Interviewer: A tyrosine in a loop, with leucines and aromatic rings nearby, marks this site on an ABC transporter ATP-binding protein from Lactobacillaceae. The binder is a helical minibinder of 71 residues.

The target sequence is: MLIKEITLPRNLLQVSQATLPDQQITVLLGPNGSGKSTLLAYLATHLPECAYLPQQNQSYDALSVDDLLTLGQQRATSPLTIDIVTELELAPLLAKQVNQLSGGQQQRVWIAFILLQNAPVILLDEPLNGLDLRYQQRLLQLLPQLKTTILMVVHDLNYAYRVADWIWLVSAATLNEGQPSNIMTTTDLTATFATPVSLHQTVDGAVAFWI

The starting binder is: SVQEALRRILRFLERGEREALVEFAGEVSEELGRKAEEAYFRAKRRGPSSYAQWQNMLFALSLAKQIEQEQ

How do they meet?

Designer: Mostly through the binder's helix 4, which lies against that tyrosine, Tyr60, and target residues such as Leu63, Leu71 and Phe113. Every structure, and every gain, loss or lack of effect, is computed rather than measured. Each round compares one mutation with the parent, the best design so far.

Interviewer: What does Arg42Tyr do in helix 3?

Designer: Predicted binding is about the same, so the parent stays. The arginine only grazes the target's Gln58, and the tyrosine finds no lasting contact.

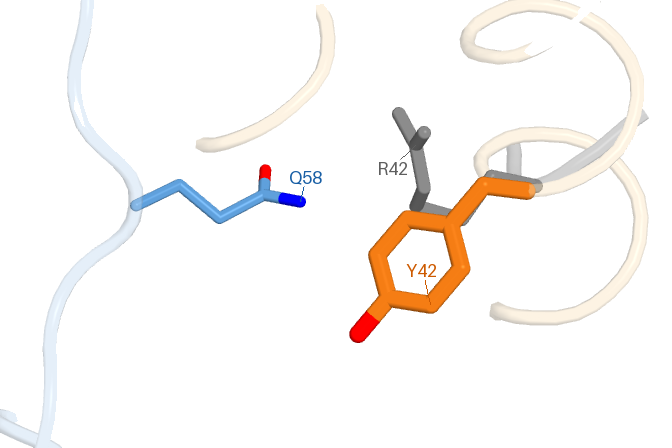
Arg42Tyr is shown near target Gln58, with the old side chain gray, the new one orange and target residues blue. Throughout, dashed lines are the polar contacts of just the one model drawn; the text counts only contacts that most of the models share.

Interviewer: And Ser62Leu, in helix 4?

Designer: Computed binding goes down sharply. The serine sits against the target's Tyr60 and Leu63 and hydrogen-bonds to the backbone of its Asp61. With leucine, the binder cannot be placed reliably. The larger side chain has no hydroxyl and probably crowds this loop.

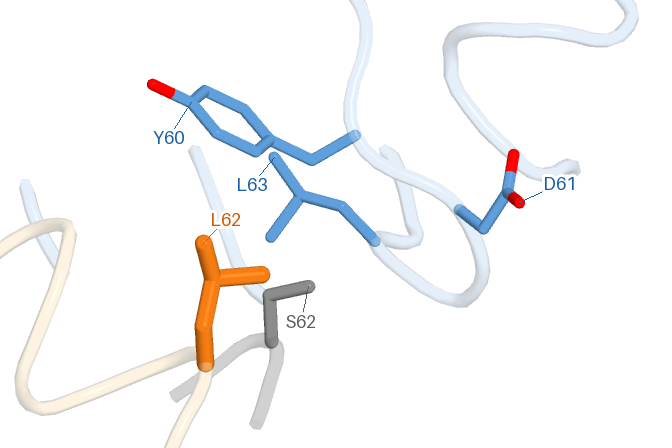
Ser62Leu is shown with target Tyr60, Asp61 and Leu63.

Interviewer: What about Gln66Arg, further along that helix?

Designer: The modelled interaction holds level. Glutamine skims the target's Asp61 and Ala62, whereas arginine rests against both and forms a salt bridge with Asp61. The backbone of binder Ser50 also gains a hydrogen bond to target Arg75. The added contacts bring no clear benefit, so Gln66 stays.

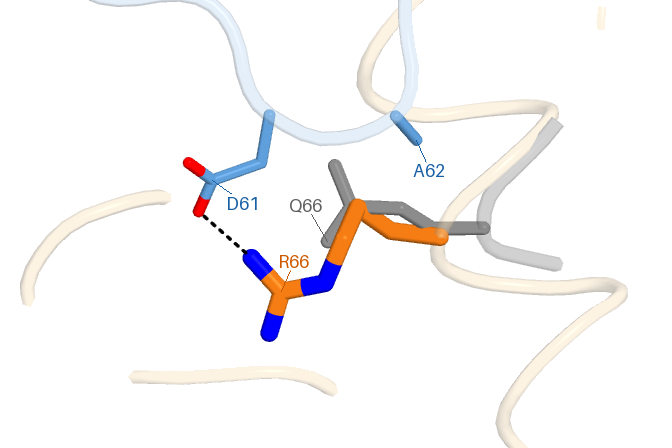
Gln66Arg is shown with target Asp61 and Ala62.

Interviewer: How does Ser49Phe fare, in the loop before helix 4?

Designer: It is predicted to bind far worse. Serine lightly brushes the target's Ala44 and Thr45, and with phenylalanine no dependable arrangement emerges. There may be too little room for a ring.

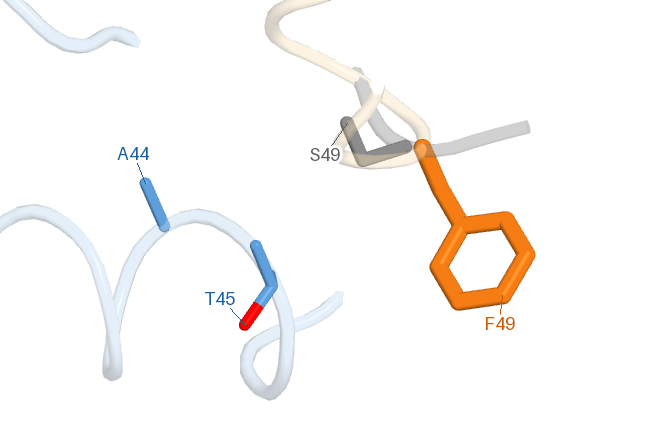
Ser49Phe is shown with target Ala44 and Thr45.

Interviewer: And Tyr51Leu, near the start of helix 4?

Designer: Predicted binding is much weaker. The binder's tyrosine lies against the target's Tyr52 and Pro54, while the leucine variant has an uncertain position. Flat rings pair well with other rings and with proline, which leucine presumably cannot match.

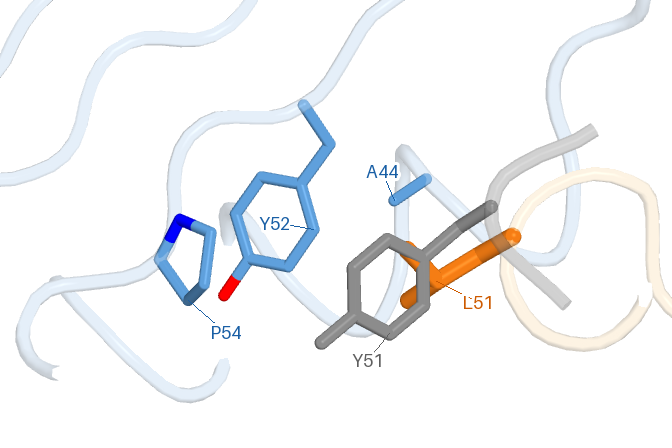
Tyr51Leu is shown with target Ala44, Tyr52 and Pro54.

Interviewer: What happens with Ser62Pro?

Designer: The modelled interaction gets far weaker, with no trustworthy fit. Proline cannot donate serine's hydrogen bond to the target's Asp61 backbone, and it tends to disrupt helices. Both replacements remove the hydroxyl, suggesting that it matters. The starting design is still the parent.

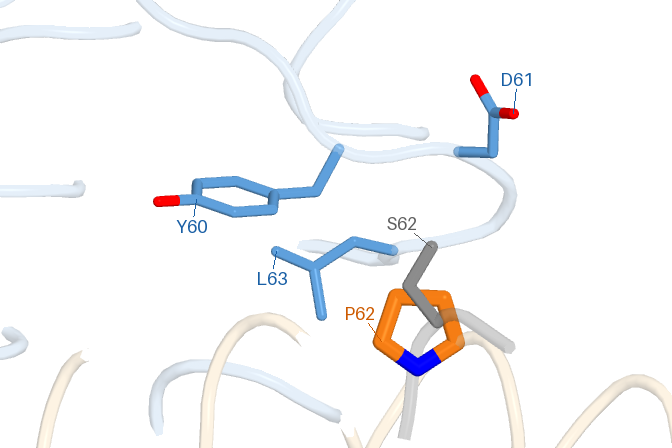
Ser62Pro is shown with target Tyr60, Asp61 and Leu63.

Interviewer: What about Phe59Glu, in the middle of helix 4?

Designer: Computed binding goes up, and this becomes the parent. Phenylalanine hardly reaches the target's Tyr60, but glutamate settles against it and hydrogen-bonds to target Gln58. A polar side chain may suit this edge of the site. The gain comes although binder Gln55 loses its hydrogen bond to Tyr60 and binder Ser62 its packing there.

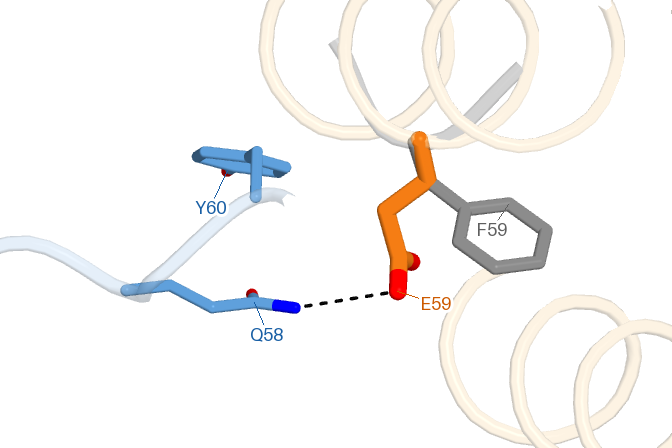
Phe59Glu is shown with target Gln58 and Tyr60.

Interviewer: And Trp54Ala, in the same helix?

Designer: It is predicted to boost binding greatly, and is carried forward. In the parent, tryptophan contacts the target's Arg75, Trp110 and Phe113, and alanine keeps only Arg75. However, target Tyr60 gains hydrogen bonds with binder Arg46 and with both the side chain and backbone of binder Gln55. The bulky ring may have kept its neighbours from seating well.

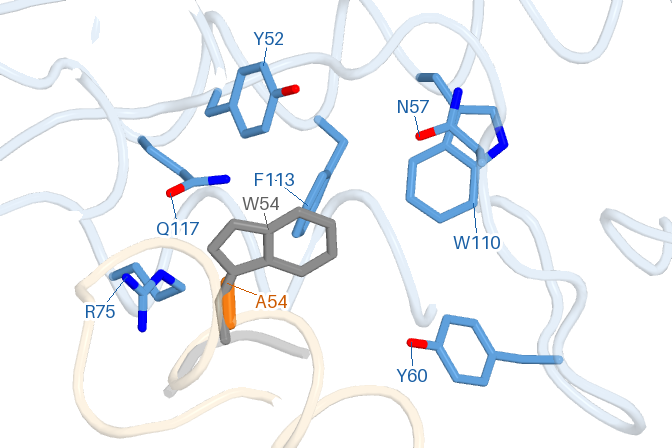
Trp54Ala is shown with target Tyr52, Asn57, Tyr60, Arg75, Trp110, Phe113 and Gln117.

Interviewer: What does Phe12Trp do in helix 1?

Designer: Predicted binding is essentially unchanged. Neither ring makes steady contact with the target, and the parent keeps phenylalanine.

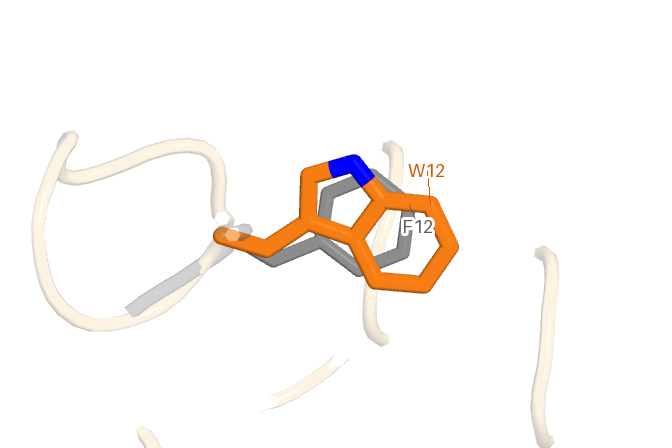
Phe12Trp is shown with no target residue close enough to draw.

Interviewer: How about Lys35Val, in helix 3?

Designer: That is predicted to diminish binding. Lysine forms a salt bridge with the target's Asp61, while the short, uncharged valine holds no contact. The binder shifts, and its Arg46 side chain and Gln55 backbone lose their hydrogen bonds to target Tyr60. The charge pair probably helps align the binder, and Lys35 stays.

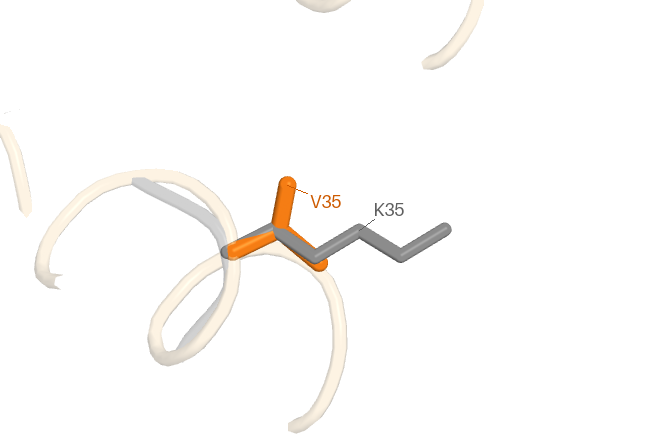
Lys35Val is shown with the old binder laid onto the new pose and no target residue near enough to draw.

Interviewer: And Leu6Tyr, in helix 1?

Designer: The modelled interaction gets stronger, giving a new parent. Leucine has no stable target contact, and tyrosine just reaches the target's Leu71. Meanwhile, hydrogen bonds disappear between binder Arg46 and target Gln58, and between the binder's Gln55 backbone and target Tyr60. These contacts do not really explain the gain.

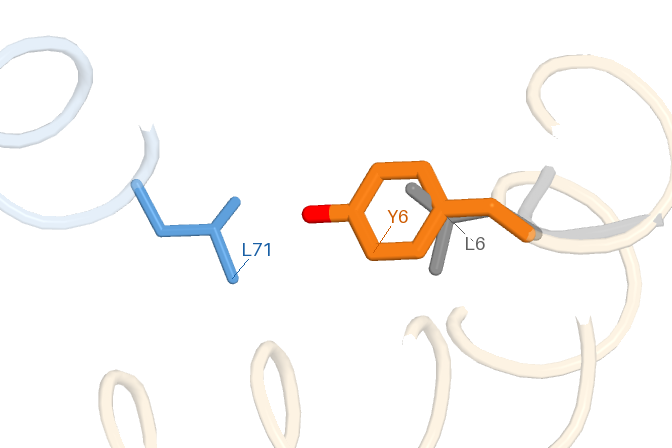
Leu6Tyr is shown with target Leu71.

Interviewer: What comes of Leu58Ser, in helix 4?

Designer: Computed binding goes down steeply. Leucine nestles among the target's Tyr60, Leu63, Leu68, Leu71, Trp110 and Phe113. Serine retains only Leu71, and the binder sits differently. It is probably too small and polar for this hydrophobic pocket.

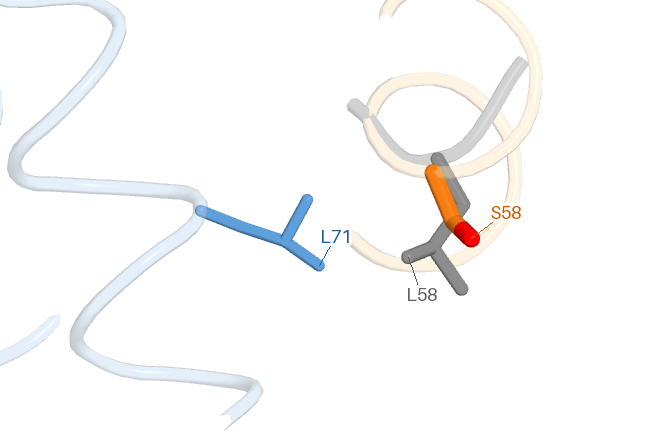
Leu58Ser is shown with target Leu71, the old binder laid onto the new pose.

Interviewer: And the round with Glu59Asp?

Designer: That variant is predicted to bind much worse. Glutamate leans on the target's Tyr60, whereas aspartate makes no lasting contact and the binder takes another position. The charge is the same, so the likely causes are aspartate's shorter reach and its poorer fit in a helix.

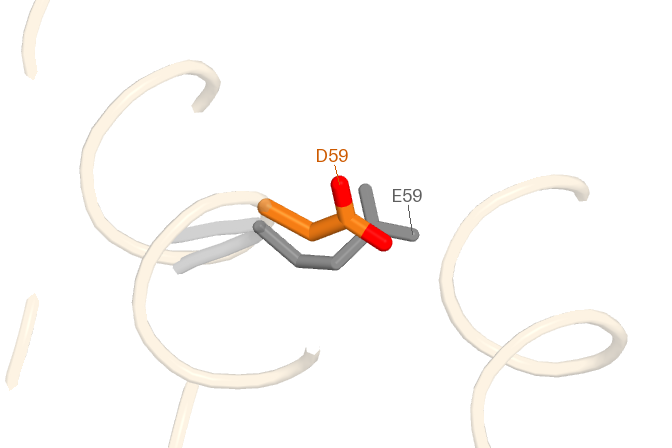
Glu59Asp is shown with the old binder laid onto the new pose and no target residue close enough to draw.

Interviewer: What about Ser50Asn, at the start of helix 4?

Designer: Computed binding hardly moves. Serine hydrogen-bonds to the target's Cys50 backbone and to its Arg75. Asparagine keeps only the bond from its own backbone to Arg75, and rests against target Glu49. Elsewhere, binder Arg42 meets target Gln58, while binder Leu61 leaves target Leu71. The changes may cancel out, and the parent stands.

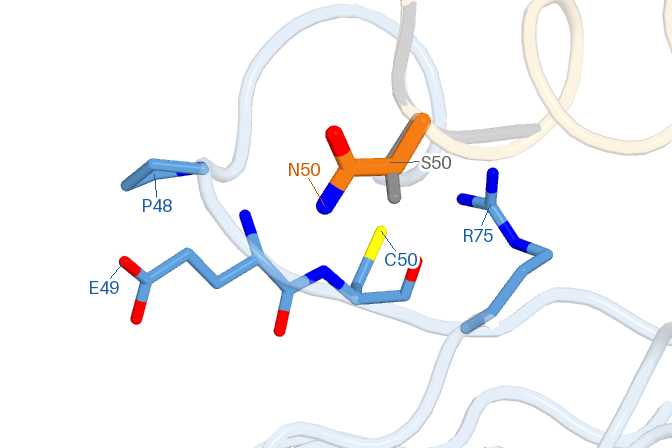
Ser50Asn is shown with target Pro48, Glu49, Cys50 and Arg75.

Interviewer: How does Ser49Trp fare, in the adjoining loop?

Designer: Predicted binding is far weaker. Serine's faint contacts with target Ala44 and Thr45 give way to faint ones with target Cys50 and Arg75. Binder Ala54 picks up target Phe113, but binder Arg46 and Ser50 lose their respective hydrogen bonds to the target's Tyr60 and Cys50 backbone. As with phenylalanine, bulk here seems to disturb the fit.

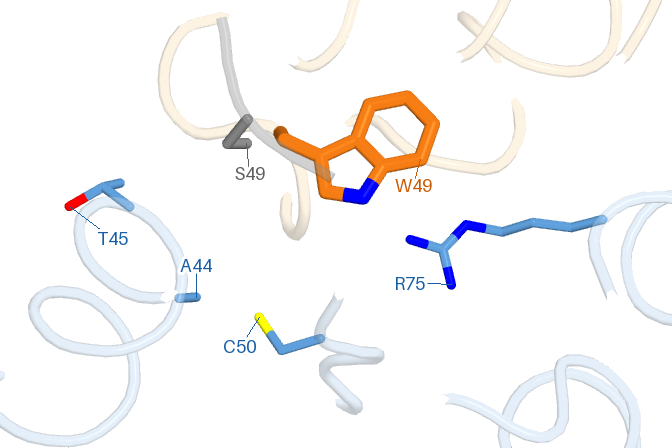
Ser49Trp is shown with target Ala44, Thr45, Cys50 and Arg75.

Interviewer: And Leu58His, in helix 4?

Designer: The modelled interaction gets much weaker. Of leucine's pocket contacts, histidine keeps only target Leu71, and the binder docks differently. Serine does likewise, which suggests that the pocket needs hydrophobic character and a matching shape as well as volume.

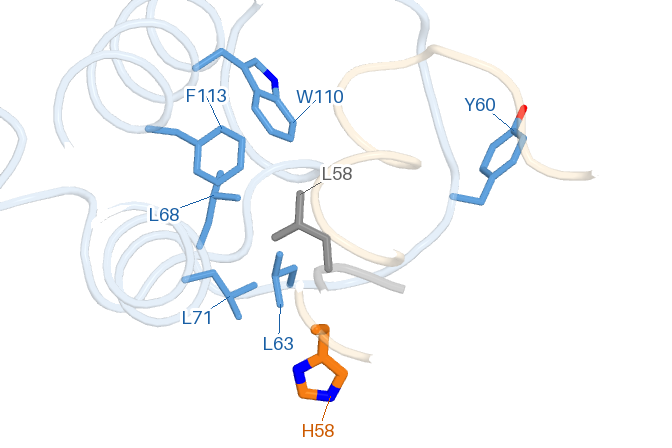
Leu58His is shown with target Tyr60, Leu63, Leu68, Leu71, Trp110 and Phe113.

Interviewer: Which design comes out best?

Designer: The one carrying Phe59Glu, Trp54Ala and Leu6Tyr. It is predicted to bind far better than the start, with a confidently modelled interface.

Its sequence is: SVQEAYRRILRFLERGEREALVEFAGEVSEELGRKAEEAYFRAKRRGPSSYAQAQNMLEALSLAKQIEQEQ

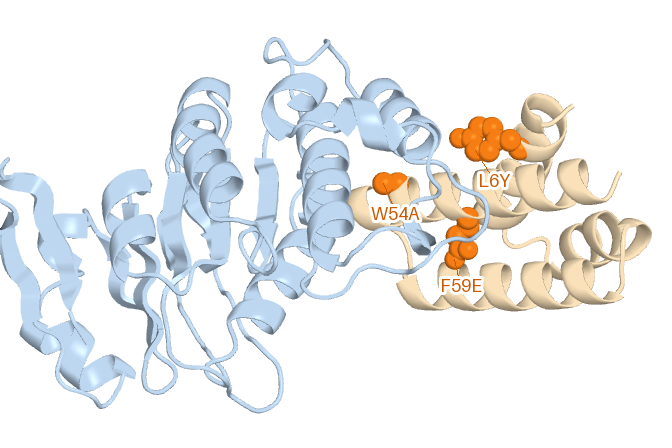
The final complex is shown with the target pale blue, the binder pale orange and the side chains that differ from the start as orange spheres.

Interviewer: So what does this target want from a binder?

Designer: The predictions favor a helix that puts Leu58 in the hydrophobic pocket and the ring of Tyr51 against the target's Tyr52 and Pro54. Around target Tyr60 and Asp61, they favor the binder's small hydroxyl at 62, the reach of glutamate at 59 and a positive charge at 35. They also prefer alanine to tryptophan at 54 and, for unclear reasons, tyrosine to leucine at 6.

The binder's Arg46, Ser50 and Gln55 add hydrogen bonds, its Met57 and Leu61 cover target Leu71, and its Lys65 pairs with target Asp67. Of these, only position 50 is varied, and it tolerates asparagine.

The predictions argue against large rings at binder position 49, leucine at 51, polar residues at 58, aspartate at 59, leucine or proline at 62, and giving up the salt bridge at 35.